Variants of a minibinder against ribosomal RNA large subunit methyltransferase F

The target is bacterial ribosomal RNA large subunit methyltransferase F.

Target sequence: MTTKTALHPNNKHRQGYDFAALVKTSPALSAFIIQNKHNQQATIDFSNANAVKALNLALLKKHYQIQHWDFPQGYLCPPIPGRVDYIHYLKDLLTESKVTAERKVSVLDIGTGATCIYPILGAREYGWHFVASDIDPISIKMANTNVNANKNIAKQISCRLQKNSTSIFDGIINTCEYYHLTMCNPPFHKSLADASAGTNRKWQNLNKQDKNKNKKNKNQPDKGNHKAALNFGGQKAELWCQGGELAFIRQMIKESKQFQTQVLWFTCLVSKKDHLSALKLSLKKANVAQIKVINMAQGQKISRFIAWRFSRELS

Starting binder sequence: MRTVYIHVSEKSLEKDADYVLEFAPGLIREGDRVILVFRTPDGQEVERLMKDVIEEDEDGDFVLKKQ

In silico complex, binder last:
Amino acid sequence: MTTKTALHPNNKHRQGYDFAALVKTSPALSAFIIQNKHNQQATIDFSNANAVKALNLALLKKHYQIQHWDFPQGYLCPPIPGRVDYIHYLKDLLTESKVTAERKVSVLDIGTGATCIYPILGAREYGWHFVASDIDPISIKMANTNVNANKNIAKQISCRLQKNSTSIFDGIINTCEYYHLTMCNPPFHKSLADASAGTNRKWQNLNKQDKNKNKKNKNQPDKGNHKAALNFGGQKAELWCQGGELAFIRQMIKESKQFQTQVLWFTCLVSKKDHLSALKLSLKKANVAQIKVINMAQGQKISRFIAWRFSRELS
Amino acid sequence: MRTVYIHVSEKSLEKDADYVLEFAPGLIREGDRVILVFRTPDGQEVERLMKDVIEEDEDGDFVLKKQ
Repeated sequence: MTTKTALHPNNKHRQGYDFAALVKTSPALSAFIIQNKHNQQATIDFSNANAVKALNLALLKKHYQIQHWDFPQGYLCPPIPGRVDYIHYLKDLLTESKVTAERKVSVLDIGTGATCIYPILGAREYGWHFVASDIDPISIKMANTNVNANKNIAKQISCRLQKNSTSIFDGIINTCEYYHLTMCNPPFHKSLADASAGTNRKWQNLNKQDKNKNKKNKNQPDKGNHKAALNFGGQKAELWCQGGELAFIRQMIKESKQFQTQVLWFTCLVSKKDHLSALKLSLKKANVAQIKVINMAQGQKISRFIAWRFSRELS
Repeated sequence: MRTVYIHVSEKSLEKDADYVLEFAPGLIREGDRVILVFRTPDGQEVERLMKDVIEEDEDGDFVLKKQ
């Protein structure tokens, strides 16, 4: 089997982590540095939650000039290399659509989480302006804290609480607003049992299906905790959307018709490749003008997002 | 061909290999030989080729292979 590791050409992390430079920038990371006995390279234990948090802070300081960033105990740390890849491919999508560098780009991040990682990365990489939405008030409070602690992004990122847990865009996009992009990393864990660590799930009411049969080597189920902020897989409980990825994205497609004049490109990550054909059919039924699927190589696997627009190109 | 070592715990891979390995894209290039380095409960350091111990399940998530 071949390994795919070709992050986007603009991704600062294509050549790996420079731990020496990261420790120089953020000395707290030094407490977690270990040496591999075979090649003498500095590294960390990637299973250590404190180590990966210290790594992310070092990355944010060195590459993104973000000096203050935190999230509540029990929340999962977002892997930055793959997350910023989505940002870079969204930039390519705008460039292909003739959105020039002089344009003030506005982006809506659905389900931004307590870490606010996508708005932070997009604001620092490309100067984008964000509205960052979430159904979890704890996540919105922490996202605001992270944004306001850094003057270089504080005026670029606005966080909004989605008060209706069954709505995605409705209640968030105002009638006079325009967005070049919407983006979303849907929070579909196999089990709500992991949410028992005091974090909440923001999309749980979109589809009222039972939690599906979970993989045994993914976190074992603990039922009924809805306090978790959204994070992707891992060691702490998260809120879950019980309706699954396909139902969530179909709801997003349905809602997007109402906002078709206010958004250039709607996008959403799709974790299961097998969902693409059903989603394309739903998009065709919604009379969208263009559909794109963009693949991203992220370590040992391919991830992707689906993009759609209702506006036609007129030149 | 270079060899890349990724330090993880066996317990964390059993719990959620997919999440833990999402940090790896900054370490791995095409064609690399990837070795997972993890500590067993008795404190030993065990090395395994990633391709020998990690598979994708029906959902496309990384999981430990069954013995």

Every structure here is predicted, and every outcome is a computed assessment of that predicted interface rather than a measurement.

1. E30P, in a binder loop, is predicted to bind far worse than the starting design, which remains the current lead. The glutamate only grazes the target's T3 and T5, and with proline the binder cannot be placed reliably. With so little contact to lose, the likelier problem is that proline restricts the loop's backbone and removes its amide hydrogen.

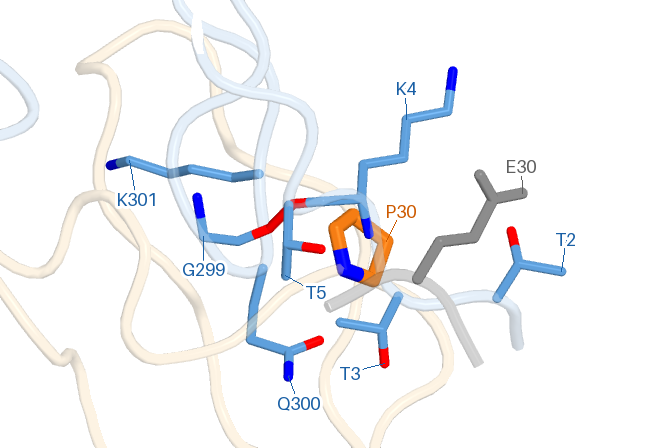
E30P laid onto the earlier pose near target T3, T5 and Q300, with the old side chain gray, the new one orange and target residues blue. Throughout, dashed lines are the polar contacts of just the one model drawn; some don't hold up in repeat predictions, and the text doesn't count them.

2. E30S, at the same loop position, leaves computed binding about level, so the lead stands. Serine rests against target T5, their backbones hydrogen bond, and the backbone of binder R29 gains a hydrogen bond to target Q300. The glutamate seems dispensable, which points to proline itself as the trouble in the previous design.

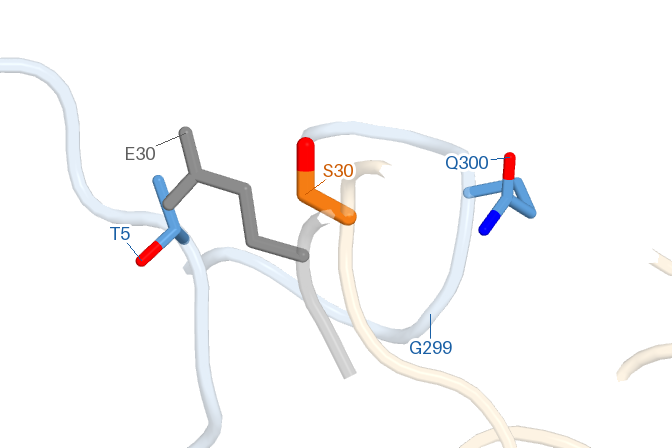
E30S near target T5, G299 and Q300, with the old binder laid onto the new pose.

3. With V34L in the binder's second strand, computed binding goes down sharply, and the edit is dropped. Either side chain only brushes target Q300, and binder A24 and L27 actually gain contacts, so the interface does not explain the loss. Leucine may suit this strand less well than the smaller, beta-branched valine.

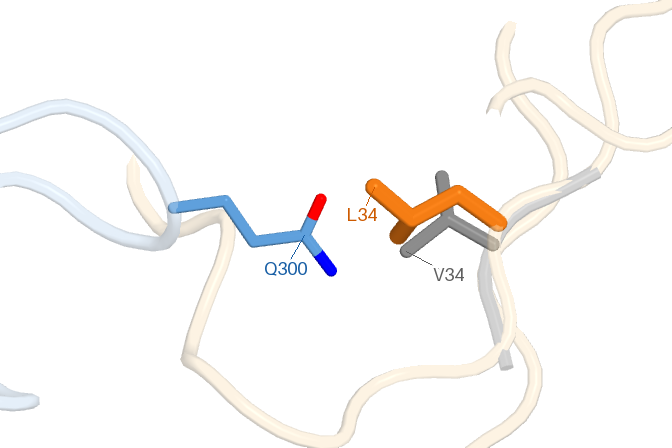
V34L shown with target Q300.

4. V63L, in the fifth strand, is predicted to bind much worse, so valine stays. Neither residue keeps a steady contact with the target, yet the binder shifts position. The effect is presumably indirect, perhaps because the larger side chain disturbs the binder's own packing.

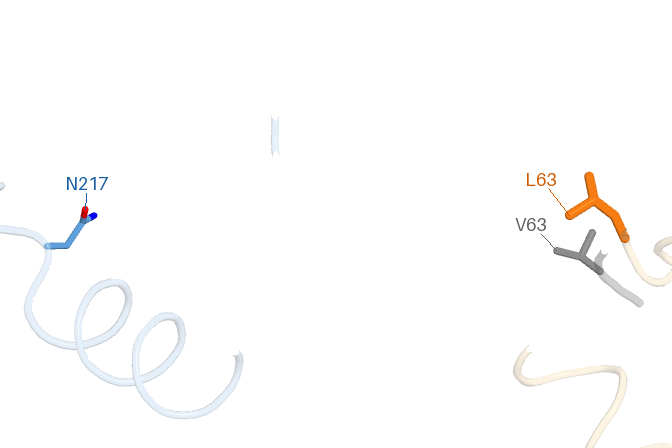
V63L shown with target N217.

5. Y5R in the first strand sends computed binding far down and is discarded. Tyrosine lies against the target's N36, H38 and N39, whereas the arginine design has no dependable placement. A flat aromatic ring probably fits these amide and imidazole groups better than a flexible, positively charged chain.

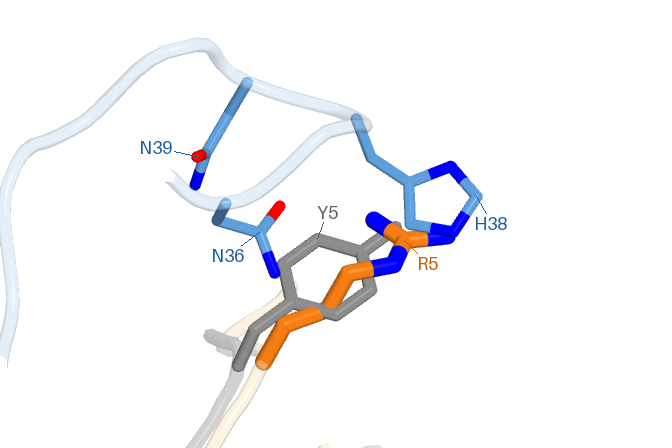
Y5R laid onto the earlier pose beside target N36, H38 and N39.

6. G26P, in the second helix, is predicted to bind better and becomes the current lead. Glycine hardly reaches the target's H13, G16, Y17 and P81, while proline sits against them all and adds a backbone hydrogen bond with G16. The binder shifts, and its D59 loses a salt bridge to target K190. The ring plausibly fills space that glycine leaves empty, and it may also stiffen this part of the binder.

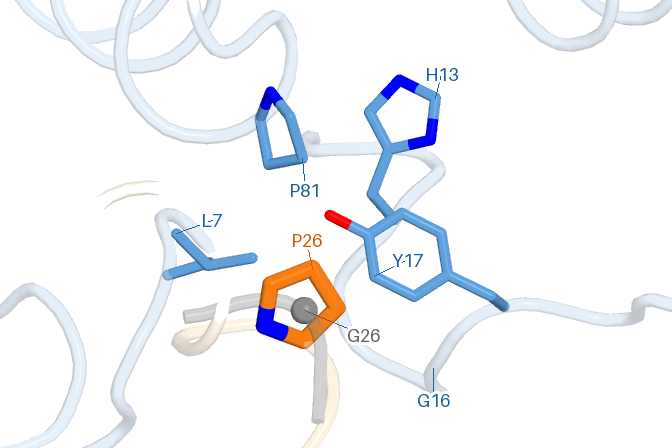
G26P among target H13, G16, Y17 and P81.

7. Computed binding goes up with P25N, next door in the same helix, and this design, which keeps G26P, takes the lead. Proline leans on target L7, Q298 and G299. Asparagine stays against G299 and hydrogen bonds to the target backbone at Q298 and Q300, which proline's side chain cannot do. Those bonds are a likely source of the gain, though the binder also moves: its S12 gains a hydrogen bond to target S47 and its A24 meets target F46, while its P26 loses some packing and its D59 loses a salt bridge to target K272.

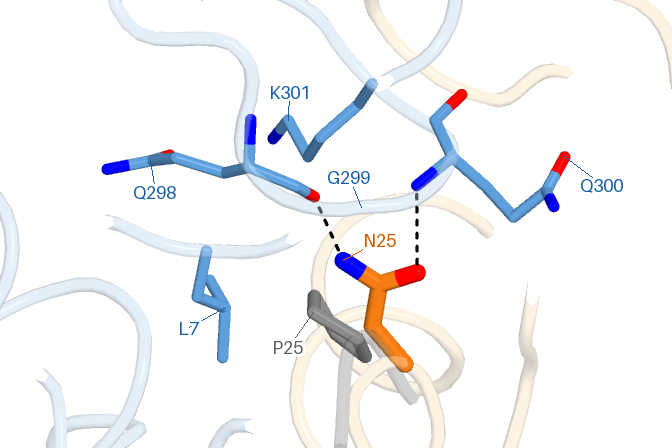
P25N beside target L7, Q298, G299 and Q300.

8. F23H, in the second helix, is predicted to bind about as well as the current lead and is not carried forward. Histidine keeps phenylalanine's contacts with target Y17, F46, V52, C77 and P79, loses P78, and adds hydrogen bonds to N56 and the C77 backbone. In this largely nonpolar pocket, the new polar bonds may just offset the lost packing.

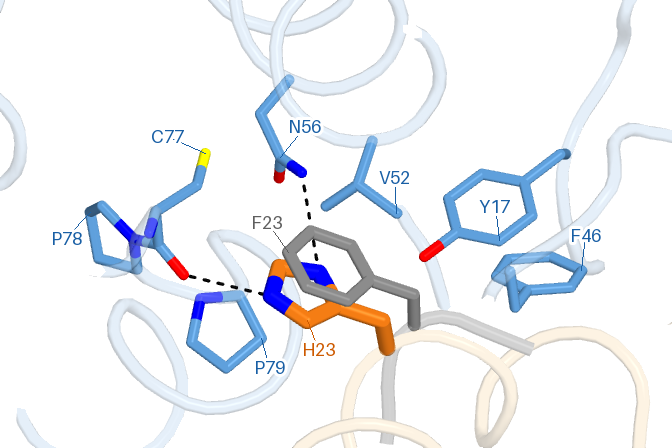
F23H surrounded by target Y17, F46, V52, N56, C77, P78 and P79.

9. E22W, in the same helix, makes no real difference to computed binding, so glutamate stays. Both residues touch target P79. Tryptophan gives up the salt bridge to target R83 and spreads over G82, Q298 and K301 instead, while binder N25 loses its bond to target Q300. Broader packing seems to trade evenly against the lost polar contacts.

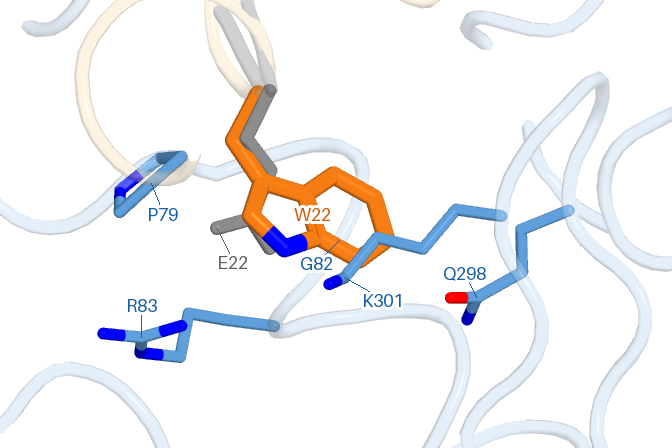
E22W with target P79, G82, R83, Q298 and K301.

10. The design with Y5W in the first strand comes out level in computed binding, leaving the lead unchanged. Tyrosine in the current lead contacts target N36 and H38, and tryptophan reaches N39 as well. Taken with Y5R, this suggests that the patch favors an aromatic face but gains little from a larger one.

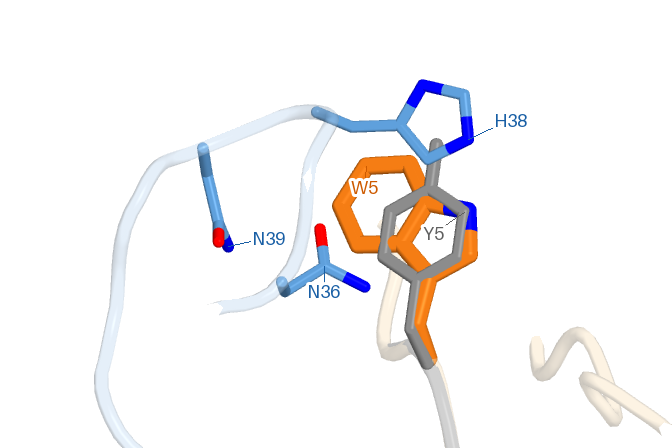
Y5W next to target N36, H38 and N39.

11. Computed binding holds steady with E47Q in the third strand, and the edit is not kept. Glutamine lies against target H38 and hydrogen bonds to it, just as glutamate does. The contact apparently does not depend on a negative charge.

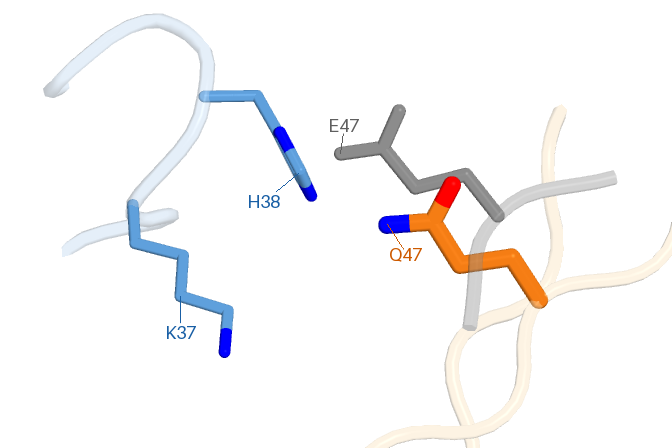
E47Q beside target K37 and H38.

12. H7L, in the first strand, is predicted to bind much like the lead, which keeps its histidine. Leucine preserves the packing against target I34 and T43 and the backbone hydrogen bond with F46, but it cannot hydrogen bond to N36 through its side chain. That bond may be worth little, or a salt bridge gained between binder E45 and target K37 may compensate.

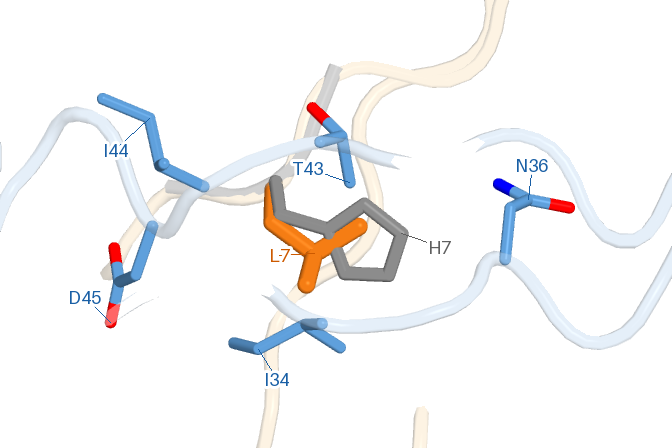
H7L with target I34, N36 and T43.

13. R29L, in the loop after the second helix, leaves computed binding essentially where it is and is set aside. Arginine hydrogen bonds to target Q15, whereas leucine only skims R14 and Q15. The bond probably contributes little, as is common where water can compete for polar groups.

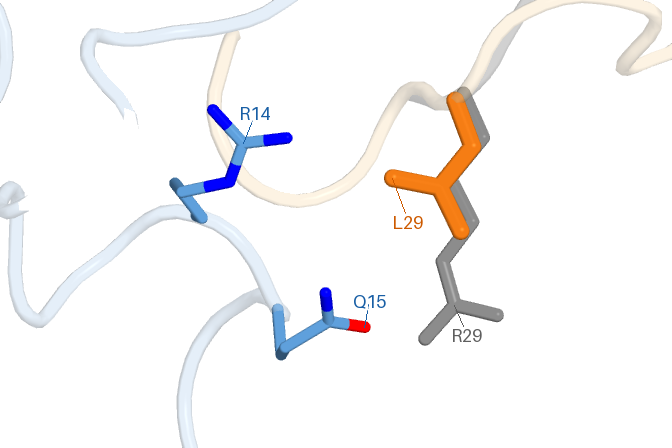
R29L near target R14 and Q15.

14. With E56Q in the fourth strand, predicted binding is about the same, and the lead stands. The salt bridge to target K4 gives way to packing against Q300 and a hydrogen bond to its backbone. Binder N25, I28 and F62 meanwhile lose contacts with that same target residue, so the edit seems mainly to redistribute interactions.

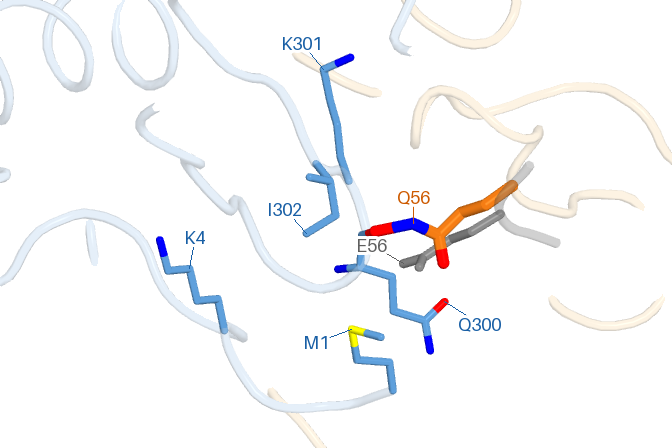
E56Q with target K4, Q300, K301 and I302.

15. D16E, in the loop before the second helix, has no appreciable effect on computed binding and is not adopted. Aspartate hydrogen bonds to target S191, while the longer glutamate finds no lasting partner. Either that bond is minor, or gains elsewhere, such as a backbone hydrogen bond between binder G60 and target I302, make up for it.

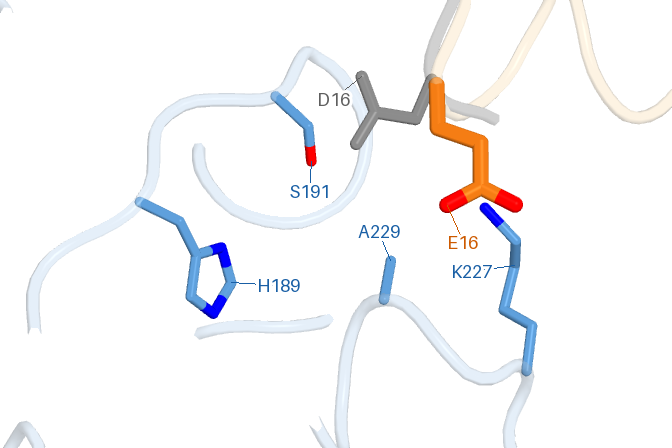
D16E near target H189, S191, K227 and A229.

The best of the series is design 7, which carries G26P and P25N. It is predicted to bind far better than the start, and its interface is modelled with confidence.

Final binder sequence: MRTVYIHVSEKSLEKDADYVLEFANPLIREGDRVILVFRTPDGQEVERLMKDVIEEDEDGDFVLKKQ

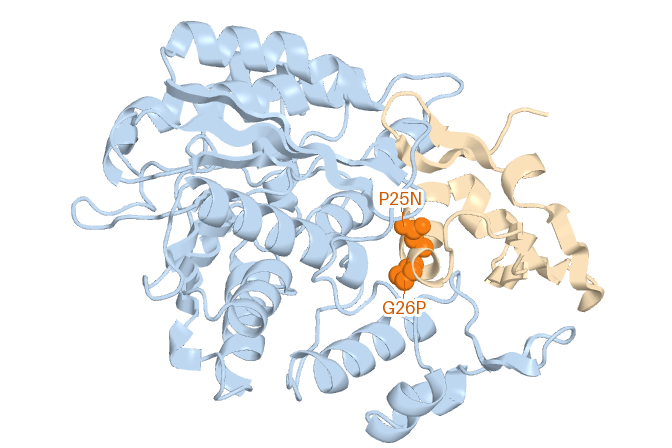
The whole final complex, with the target pale blue, the binder pale orange and the changed side chains, N25 and P26, as orange spheres.

The predictions favor an interface centered on the binder's second helix. Position 25 does better with an asparagine that bonds to the target backbone at Q298 and Q300, and position 26 with a proline against target Y17 and P81. Position 23 takes a ring, phenylalanine or histidine, in the target pocket around F46, V52 and P79, while the binder's nonpolar V20, A24 and L27 also cover F46. On the binder's first strand, position 5 favors an aromatic residue against target N36 and H38, and position 7 accepts histidine or leucine against target I34 and T43.

The charged residues at binder positions 16, 22, 29, 47 and 56 each tolerate the replacement tried, with no predicted gain. The edits to avoid are arginine at 5, proline at 30, and leucine in place of the strand valines at 34 and 63, where computed binding falls steeply even though those valines have little or no contact with the target.